# Substitutions in a minibinder against a dinitrogenase cofactor biosynthesis protein

The target is the dinitrogenase iron-molybdenum cofactor biosynthesis protein from Planctomycetota.

Target sequence: MKILITAAAPVLSAKVDEHFGRAAYFIIADTETDGFEAIENDNANALTGAGIASAQKVIKIKPEIVLTGSCGPKAEQLLTAANIKIRTGIKGTVEDALKSAGENC

Starting binder: SNNNAADDDEPASPLGELIDQIMIAYIISEVLLEQRPHDRRVRRLARRVHRLSGQLLRAAARGRPLSERKVAAMNRHFRQLLAQ

Backbone model:
């Protein structure tokens, strides 16, 4: 299962970034492998439309689920249209979020 | 030019909201075309969205008002397609 997590830094020990559209990094992990990829989110500093632009980027990555602190309604609309699940209210580190997602499947 | 860095549905201006709707329509038309590349209704919607966004961007570049009726019509067509 491909999982995308918003992160404050490009490492698994980073905190989950609270805001989807302006997250500093997207960490992409697969529950069937022991690796991860980190992608810098160049939309984090956009003047406007960060949620829309970030959702577009995530849609191209095609994760099955996004783990984040919060997600705005426009970004949610786009991710939902692309059949990407969203879980909000995620706290702690990226590693903690990944462990919790693995336990719930 | 230094608006708040929000990613929610708070519009910065009426023009900003129209630009957001155009971008949303464009992205969703691309998603639908990828999912159903041979569906003629999806292909028609994608062409209309592309044409409309080009017209509106050119009008904005010349300082002309954007057509709210065209954006509303595109949003109605897009919502109808998503309801299927």
């Amino acid at each position: 299962m491909k999982i995308l997590i918003t992160a404050a830094a490009p490492v698994l020990s980073a905190k989950v970034d609270e805001h989807f559209g302006r997250a500093a990094y997207f960490i992409i992990a697969d529950t069937e492998t022991d690796g991860f990829e980190a992608i810098e989110n160049d939309n984090a500093n956009a003047l406007t439309g960060a949620g829309i632009a970030s959702a577009q980027k995530v849609i191209k990555i095609k994760p099955e689920i996004v783990l984040t602190g919060s997600c705005g309604p426009k970004a949610e609309q786009l991710l939902t249209a692309a059949n990407i699940k969203i879980r909000t209210g995620i706290k702690g580190t990226v590693e903690d979020a990944l462990k919790s997602a693995g336990e719930n499947c | 030019s230094n608006n708040n860095a929000a990613d929610d549905d708070e519009p910065a201006s009426p023009l900003g909201e129209l630009i957001d709707q155009i971008m949303i329509a464009y992205i969703i038309s691309e998603v639908l075309l990828e999912q159903r590349p041979h569906d003629r209704r999806v292909r028609r919607l994608a062409r209309r969205v592309h044409r409309l966004s080009g017209q509106l961007l050119r009008a904005a570049a010349r300082g002309r008002p954007l057509s709210e009726r065209k954006v509303a019509a595109m949003n109605r067509h897009f919502r109808q397609l998503l309801a299927q």

All structures and outcomes here are a model's predictions, plausible but untested by experiment.

## M23R/L32R

Q: What happens when arginines replace Met23 and Leu32 in the binder's first helix?

A: Predicted binding is improved, and this variant becomes the incumbent. Met23 only grazes target Ile52 and Gln56, whereas Arg23 rests against Ile52, perhaps using its hydrocarbon stem. Binder position 32 has no lasting contact either way, but neither substitution is tested alone.

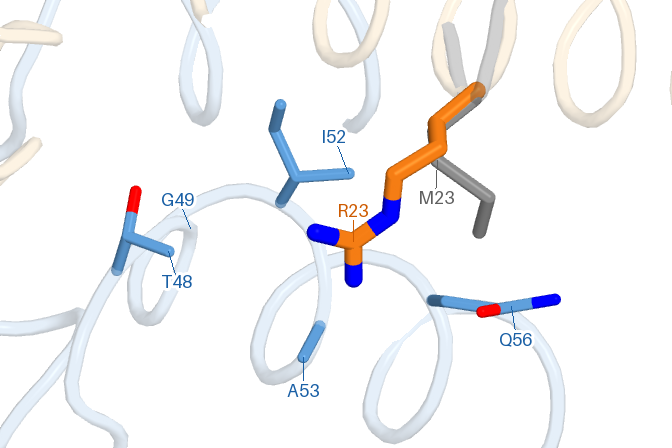
M23R near target Ile52 and Gln56, with the old side chain gray, the new one orange and target residues blue. Each close-up shows one of several predicted models, with close polar atoms joined by dashes; the text goes by what most predictions agree on, which may be fewer bonds.

## A5P/E10P

Q: Do prolines, which restrict the backbone, matter in the binder's opening loop?

A: Predicted binding is essentially unchanged, so the incumbent stays. Pro5 remains free of the target and Pro10 brushes target Leu47. Binder Asp8 and Asp9 gain hydrogen bonds to target Arg22 and Ala50, without evident benefit.

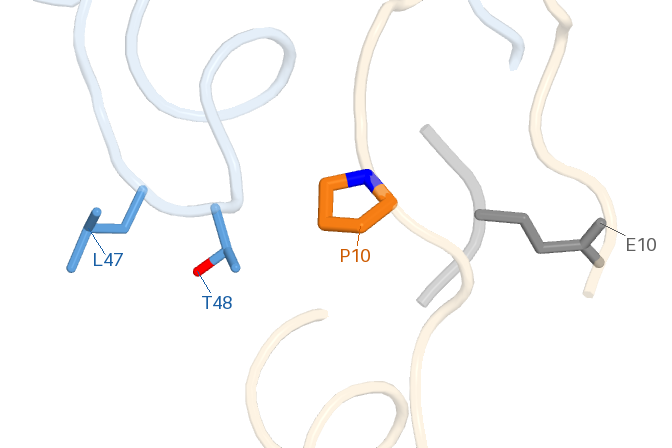
E10P near target Leu47 and Thr48, with the old binder overlaid on the new pose.

## R40P/R79A

Q: What if the binder's second and third helices each lose an arginine?

A: The change is computed to be about neutral and is not kept. Neither position engages the target, before or after.

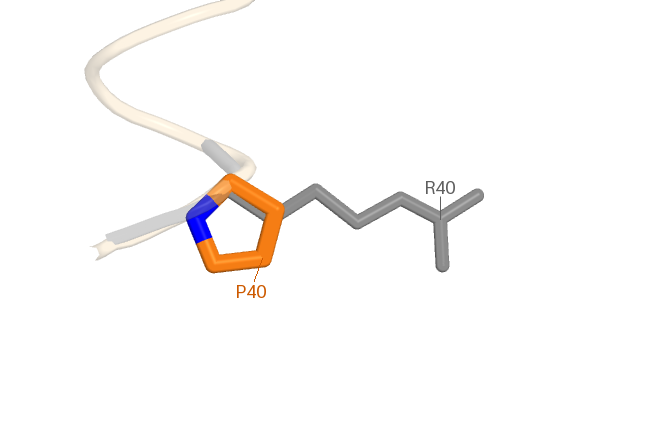
R40P, with no target residue near enough to draw.

## P11Y/D20Y

Q: How do tyrosines fare in place of binder Pro11, in the loop, and Asp20, in the first helix?

A: Predicted binding is greatly reduced. Tyr20 still lies against target Ile52 and Lys74 but, being uncharged, cannot keep aspartate's salt bridge to Lys74. Tyr11 gives up proline's faint touch on that lysine. The missing charge is a plausible contributor.

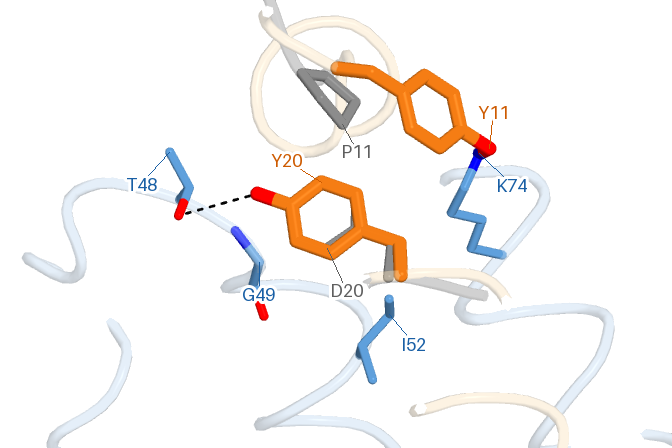
D20Y and P11Y, with target Ile52 and Lys74.

## R40E/F78L

Q: Suppose a charge is reversed in the binder's second helix and a phenylalanine shrinks to leucine in its third?

A: Predicted binding is about the same, and the incumbent stands. Both sites lack steady target contacts. Elsewhere, binder Asp9 gains a hydrogen bond to the backbone of target Gly51, while binder Ile28 leaves target Gln77.

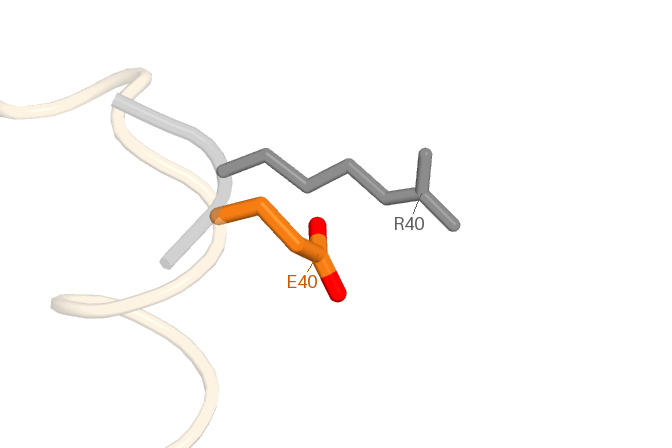
R40E, with no target residue within drawing range.

## N3K/D20E

Q: What follows when binder Asp20 lengthens to glutamate and loop residue Asn3 becomes lysine?

A: The pair is computed to be unfavorable. Glu20 preserves the packing and the salt bridge to target Lys74, but binder Glu17 loses its own bridge to that lysine. Lys3 also drops a glancing contact with target His19. Side-chain length may therefore matter at position 20, alongside charge.

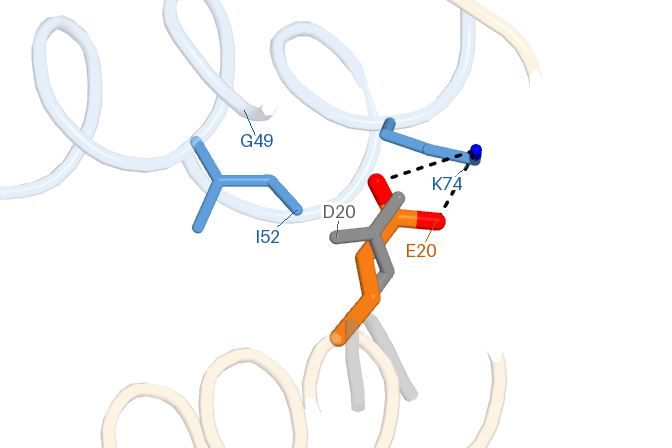
D20E beside target Gly49, Ile52 and Lys74.

## D7T/D9Q/V31A

Q: What comes of neutralizing two aspartates in the binder's loop while trimming first-helix Val31 to alanine?

A: Predicted binding is sharply reduced. Val31 nestles against target Ile59 and Ala82, and alanine holds neither. In the loop, Thr7 trades a light touch on target Arg22 for packing against target His19, and Gln9 skims target Gly72 and Pro73. The lost hydrophobic contact probably outweighs these additions, although the lost charges could also matter.

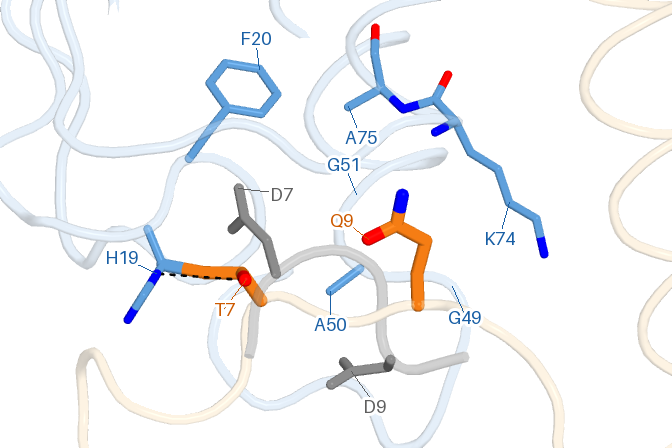
D9Q and D7T, with target residues including His19, Gly51 and Lys74.

## A6G/I28P

Q: How does the binder respond to glycine in its loop and proline at first-helix position 28?

A: This variant is computed to be strongly unfavorable. Pro28 retains isoleucine's contacts with target Leu78 and Ala81 but not Gln77. The binder shifts, parting its Ile24 from target Ile52 and its Val31 from target Ala82. New hydrogen bonds, including Gly6's backbone to target Arg22, do not compensate. Proline lacks the amide hydrogen a helix uses, so distortion is a reasonable inference.

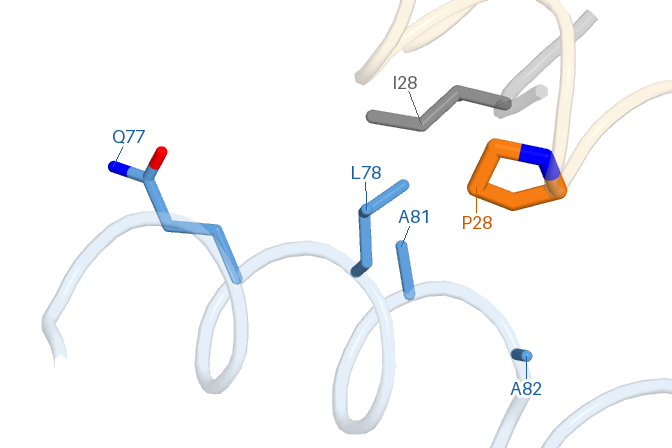
I28P beside target Gln77, Leu78, Ala81 and Ala82.

## A6Q/D20M

Q: What about methionine at binder position 20, with glutamine at loop position 6?

A: Predicted binding is reduced. Met20 still covers target Ile52 and Lys74, but that lysine loses its salt bridges to binder positions 17 and 20. The loop gains polar contacts, including Gln6's backbone to target Arg22, apparently too little in exchange.

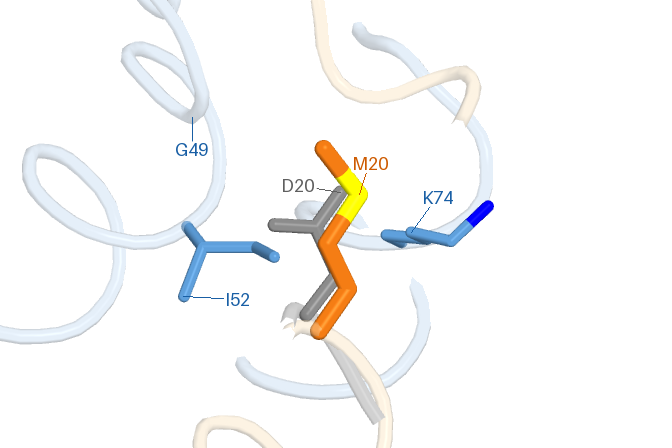
D20M with target Gly49, Ile52 and Lys74.

## R23L/I28P

Q: And if Pro28 is paired with leucine at position 23 of the same binder helix?

A: Predicted binding is greatly reduced. Leu23 abandons target Ile52 and only grazes target Leu78, while Pro28 again misses target Gln77. The binder repositions, its Arg32 and Gln35 hydrogen-bonding to target Asn83. Both Pro28 variants shift and fare poorly, which casts suspicion on the proline.

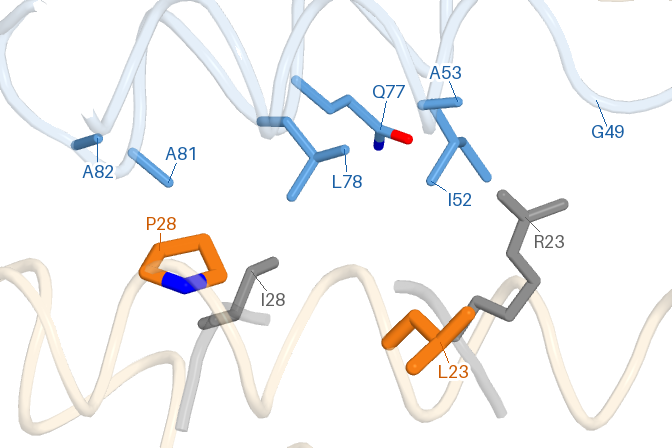
I28P and R23L, with target residues including Ile52, Leu78 and Ala81.

## D9Q/I24Y/I27L

Q: What if the binder's first-helix Ile24 and Ile27 become tyrosine and leucine, and loop Asp9 becomes glutamine?

A: The combination is computed to be highly unfavorable. Tyr24 keeps contact with target Ile52, Lys74 and Leu78 and adds a hydrogen bond to Gln77, while Gln9 merely brushes the target. However, Leu27 loses target Leu78, and binder Glu17 and Asp20 no longer pair with Lys74. The larger ring may disturb that charged cluster.

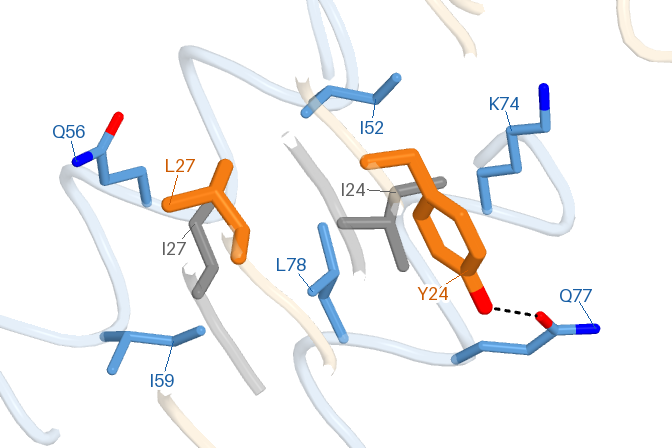
I24Y and I27L among target Ile52, Gln56, Lys74, Gln77 and Leu78.

## R23E/I27M

Q: How do glutamate at 23 and methionine at 27, a turn apart on the binder's first helix, perform?

A: Predicted binding is much reduced. Glu23 scarcely reaches target Ile52, where arginine packs. Met27 adds Ile52 to its target neighbors Gln56 and Leu78, yet binder Val31 loses target Ile59. Extra reach at one position may cost fit at the next.

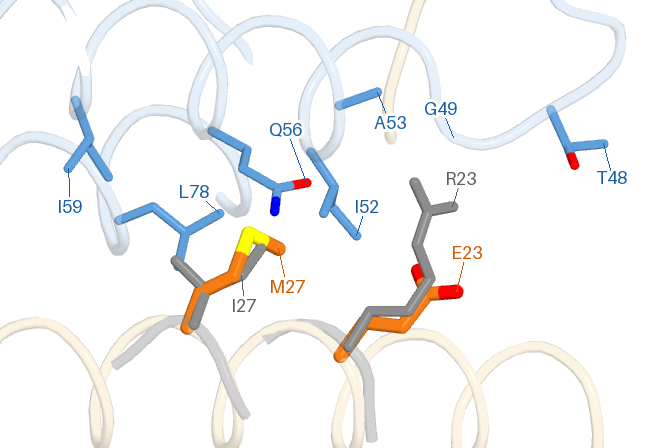
I27M and R23E near target Ile52, Gln56, Ile59 and Leu78.

## D9Y/I27L/I28N

Q: What results from tyrosine in the binder's loop, with leucine and asparagine replacing its adjacent first-helix isoleucines?

A: The set is computed to be very unfavorable. Tyr9 gains contact with target Pro73, and Leu27 holds target Gln56 and Leu78. Asn28, though, loses target Gln77 and hardly meets Leu78 and Ala81. A polar amide probably suits this nonpolar patch poorly.

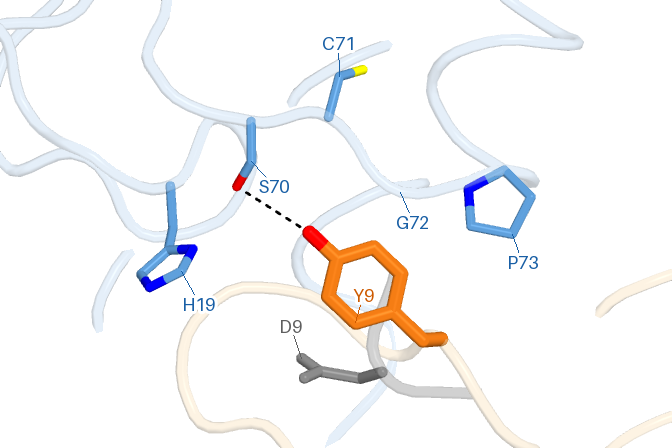
D9Y near target His19 and Pro73, with the old binder overlaid on the new pose.

## D7N/D9F/I24F

Q: What does phenylalanine do at binder position 24, when asparagine and phenylalanine also replace loop aspartates?

A: Predicted binding is reduced. Neither new loop residue settles on the target. Phe24 exchanges target Ile52 for Gln77, the binder moves, and its Glu17 and Asp20 lose their salt bridges to target Lys74. As with tyrosine, an aromatic ring seems hard to accommodate.

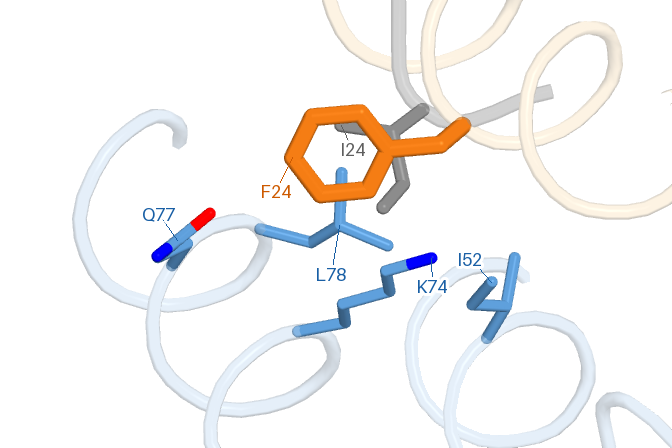
I24F among target Ile52, Lys74, Gln77 and Leu78.

## I24K/E34K

Q: Suppose lysines replace Ile24 and Glu34 in the binder's first helix?

A: This is computed to be unfavorable. Lys24 maintains isoleucine's packing partners and hydrogen-bonds to target Gln77, but binder Glu17 disengages from target Lys74. Lys34 forfeits the salt bridge to target Lys62. Positive charges near these target lysines plausibly bring repulsion.

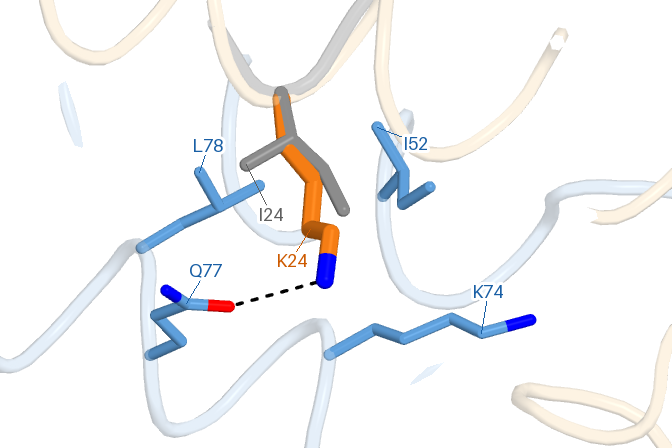
I24K with target Ile52, Lys74, Gln77 and Leu78.

## A5P/H77L/L82Q

Q: What happens with proline at binder loop position 5, plus leucine for His77 and glutamine for Leu82 in its third helix?

A: Predicted binding is greatly improved, and the variant becomes the incumbent. Binder positions 5 and 77 still make no steady contact, and Gln82, like leucine, only skims target Gln77. Binder Ile28 leaves that glutamine, while binder Gln35 gains a hydrogen bond to the backbone of target Ala81. That bond also appears in unfavorable variants, so the contacts do not explain the gain.

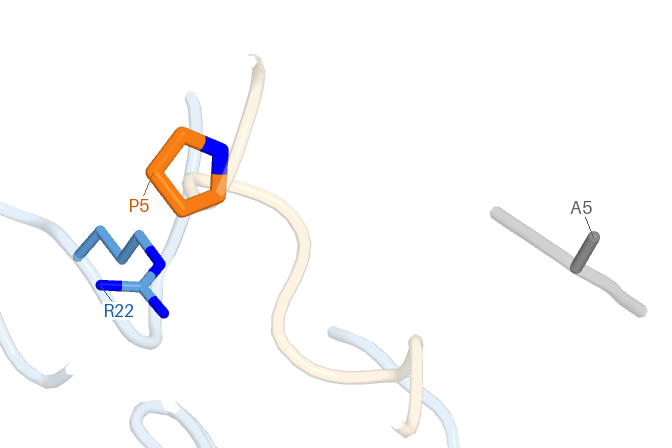
A5P near target Arg22, with the old binder overlaid on the new pose.

## A5P/M23R/L32R/H77L/L82Q

The best design overall carries these five substitutions. Its interface is modelled with confidence, and predicted binding is greatly improved over the start.

Final binder: SNNNPADDDEPASPLGELIDQIRIAYIISEVRLEQRPHDRRVRRLARRVHRLSGQLLRAAARGRPLSERKVAAMNRLFRQLQAQ

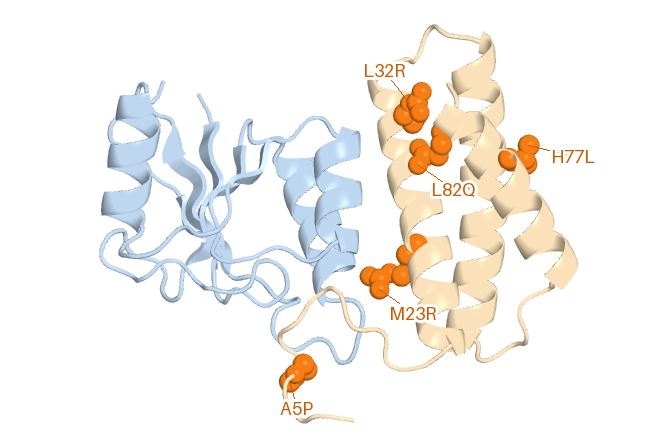
The final complex, with the target pale blue, the binder pale orange and side chains that differ from the start as orange spheres.

## What this target wants

The predictions favor a helix with a hydrophobic stripe flanked by acids. Binder Ile24, Ile27, Ile28 and Val31 cover target Ile52, Ile59, Leu78, Ala81 and Ala82, and branched aliphatic side chains appear to suit these positions. At one end, binder Glu17 and the shorter Asp20 pair with target Lys74, while binder Arg23 leans on target Ile52. At the other, binder Glu34 pairs with target Lys62, and binder Gln35 reaches the backbone of target Ala81.

The predictions disfavor variants that replace binder Asp20 or put aromatics or lysine at 24, leucine or methionine at 27, proline or asparagine at 28, alanine at 31, or lysine at 34. Each comes with other substitutions, so individual blame is inferred. Added loop contacts bring no evident benefit, whereas substitutions with little direct contact can help. The favored designs keep the stripe and its salt bridges intact.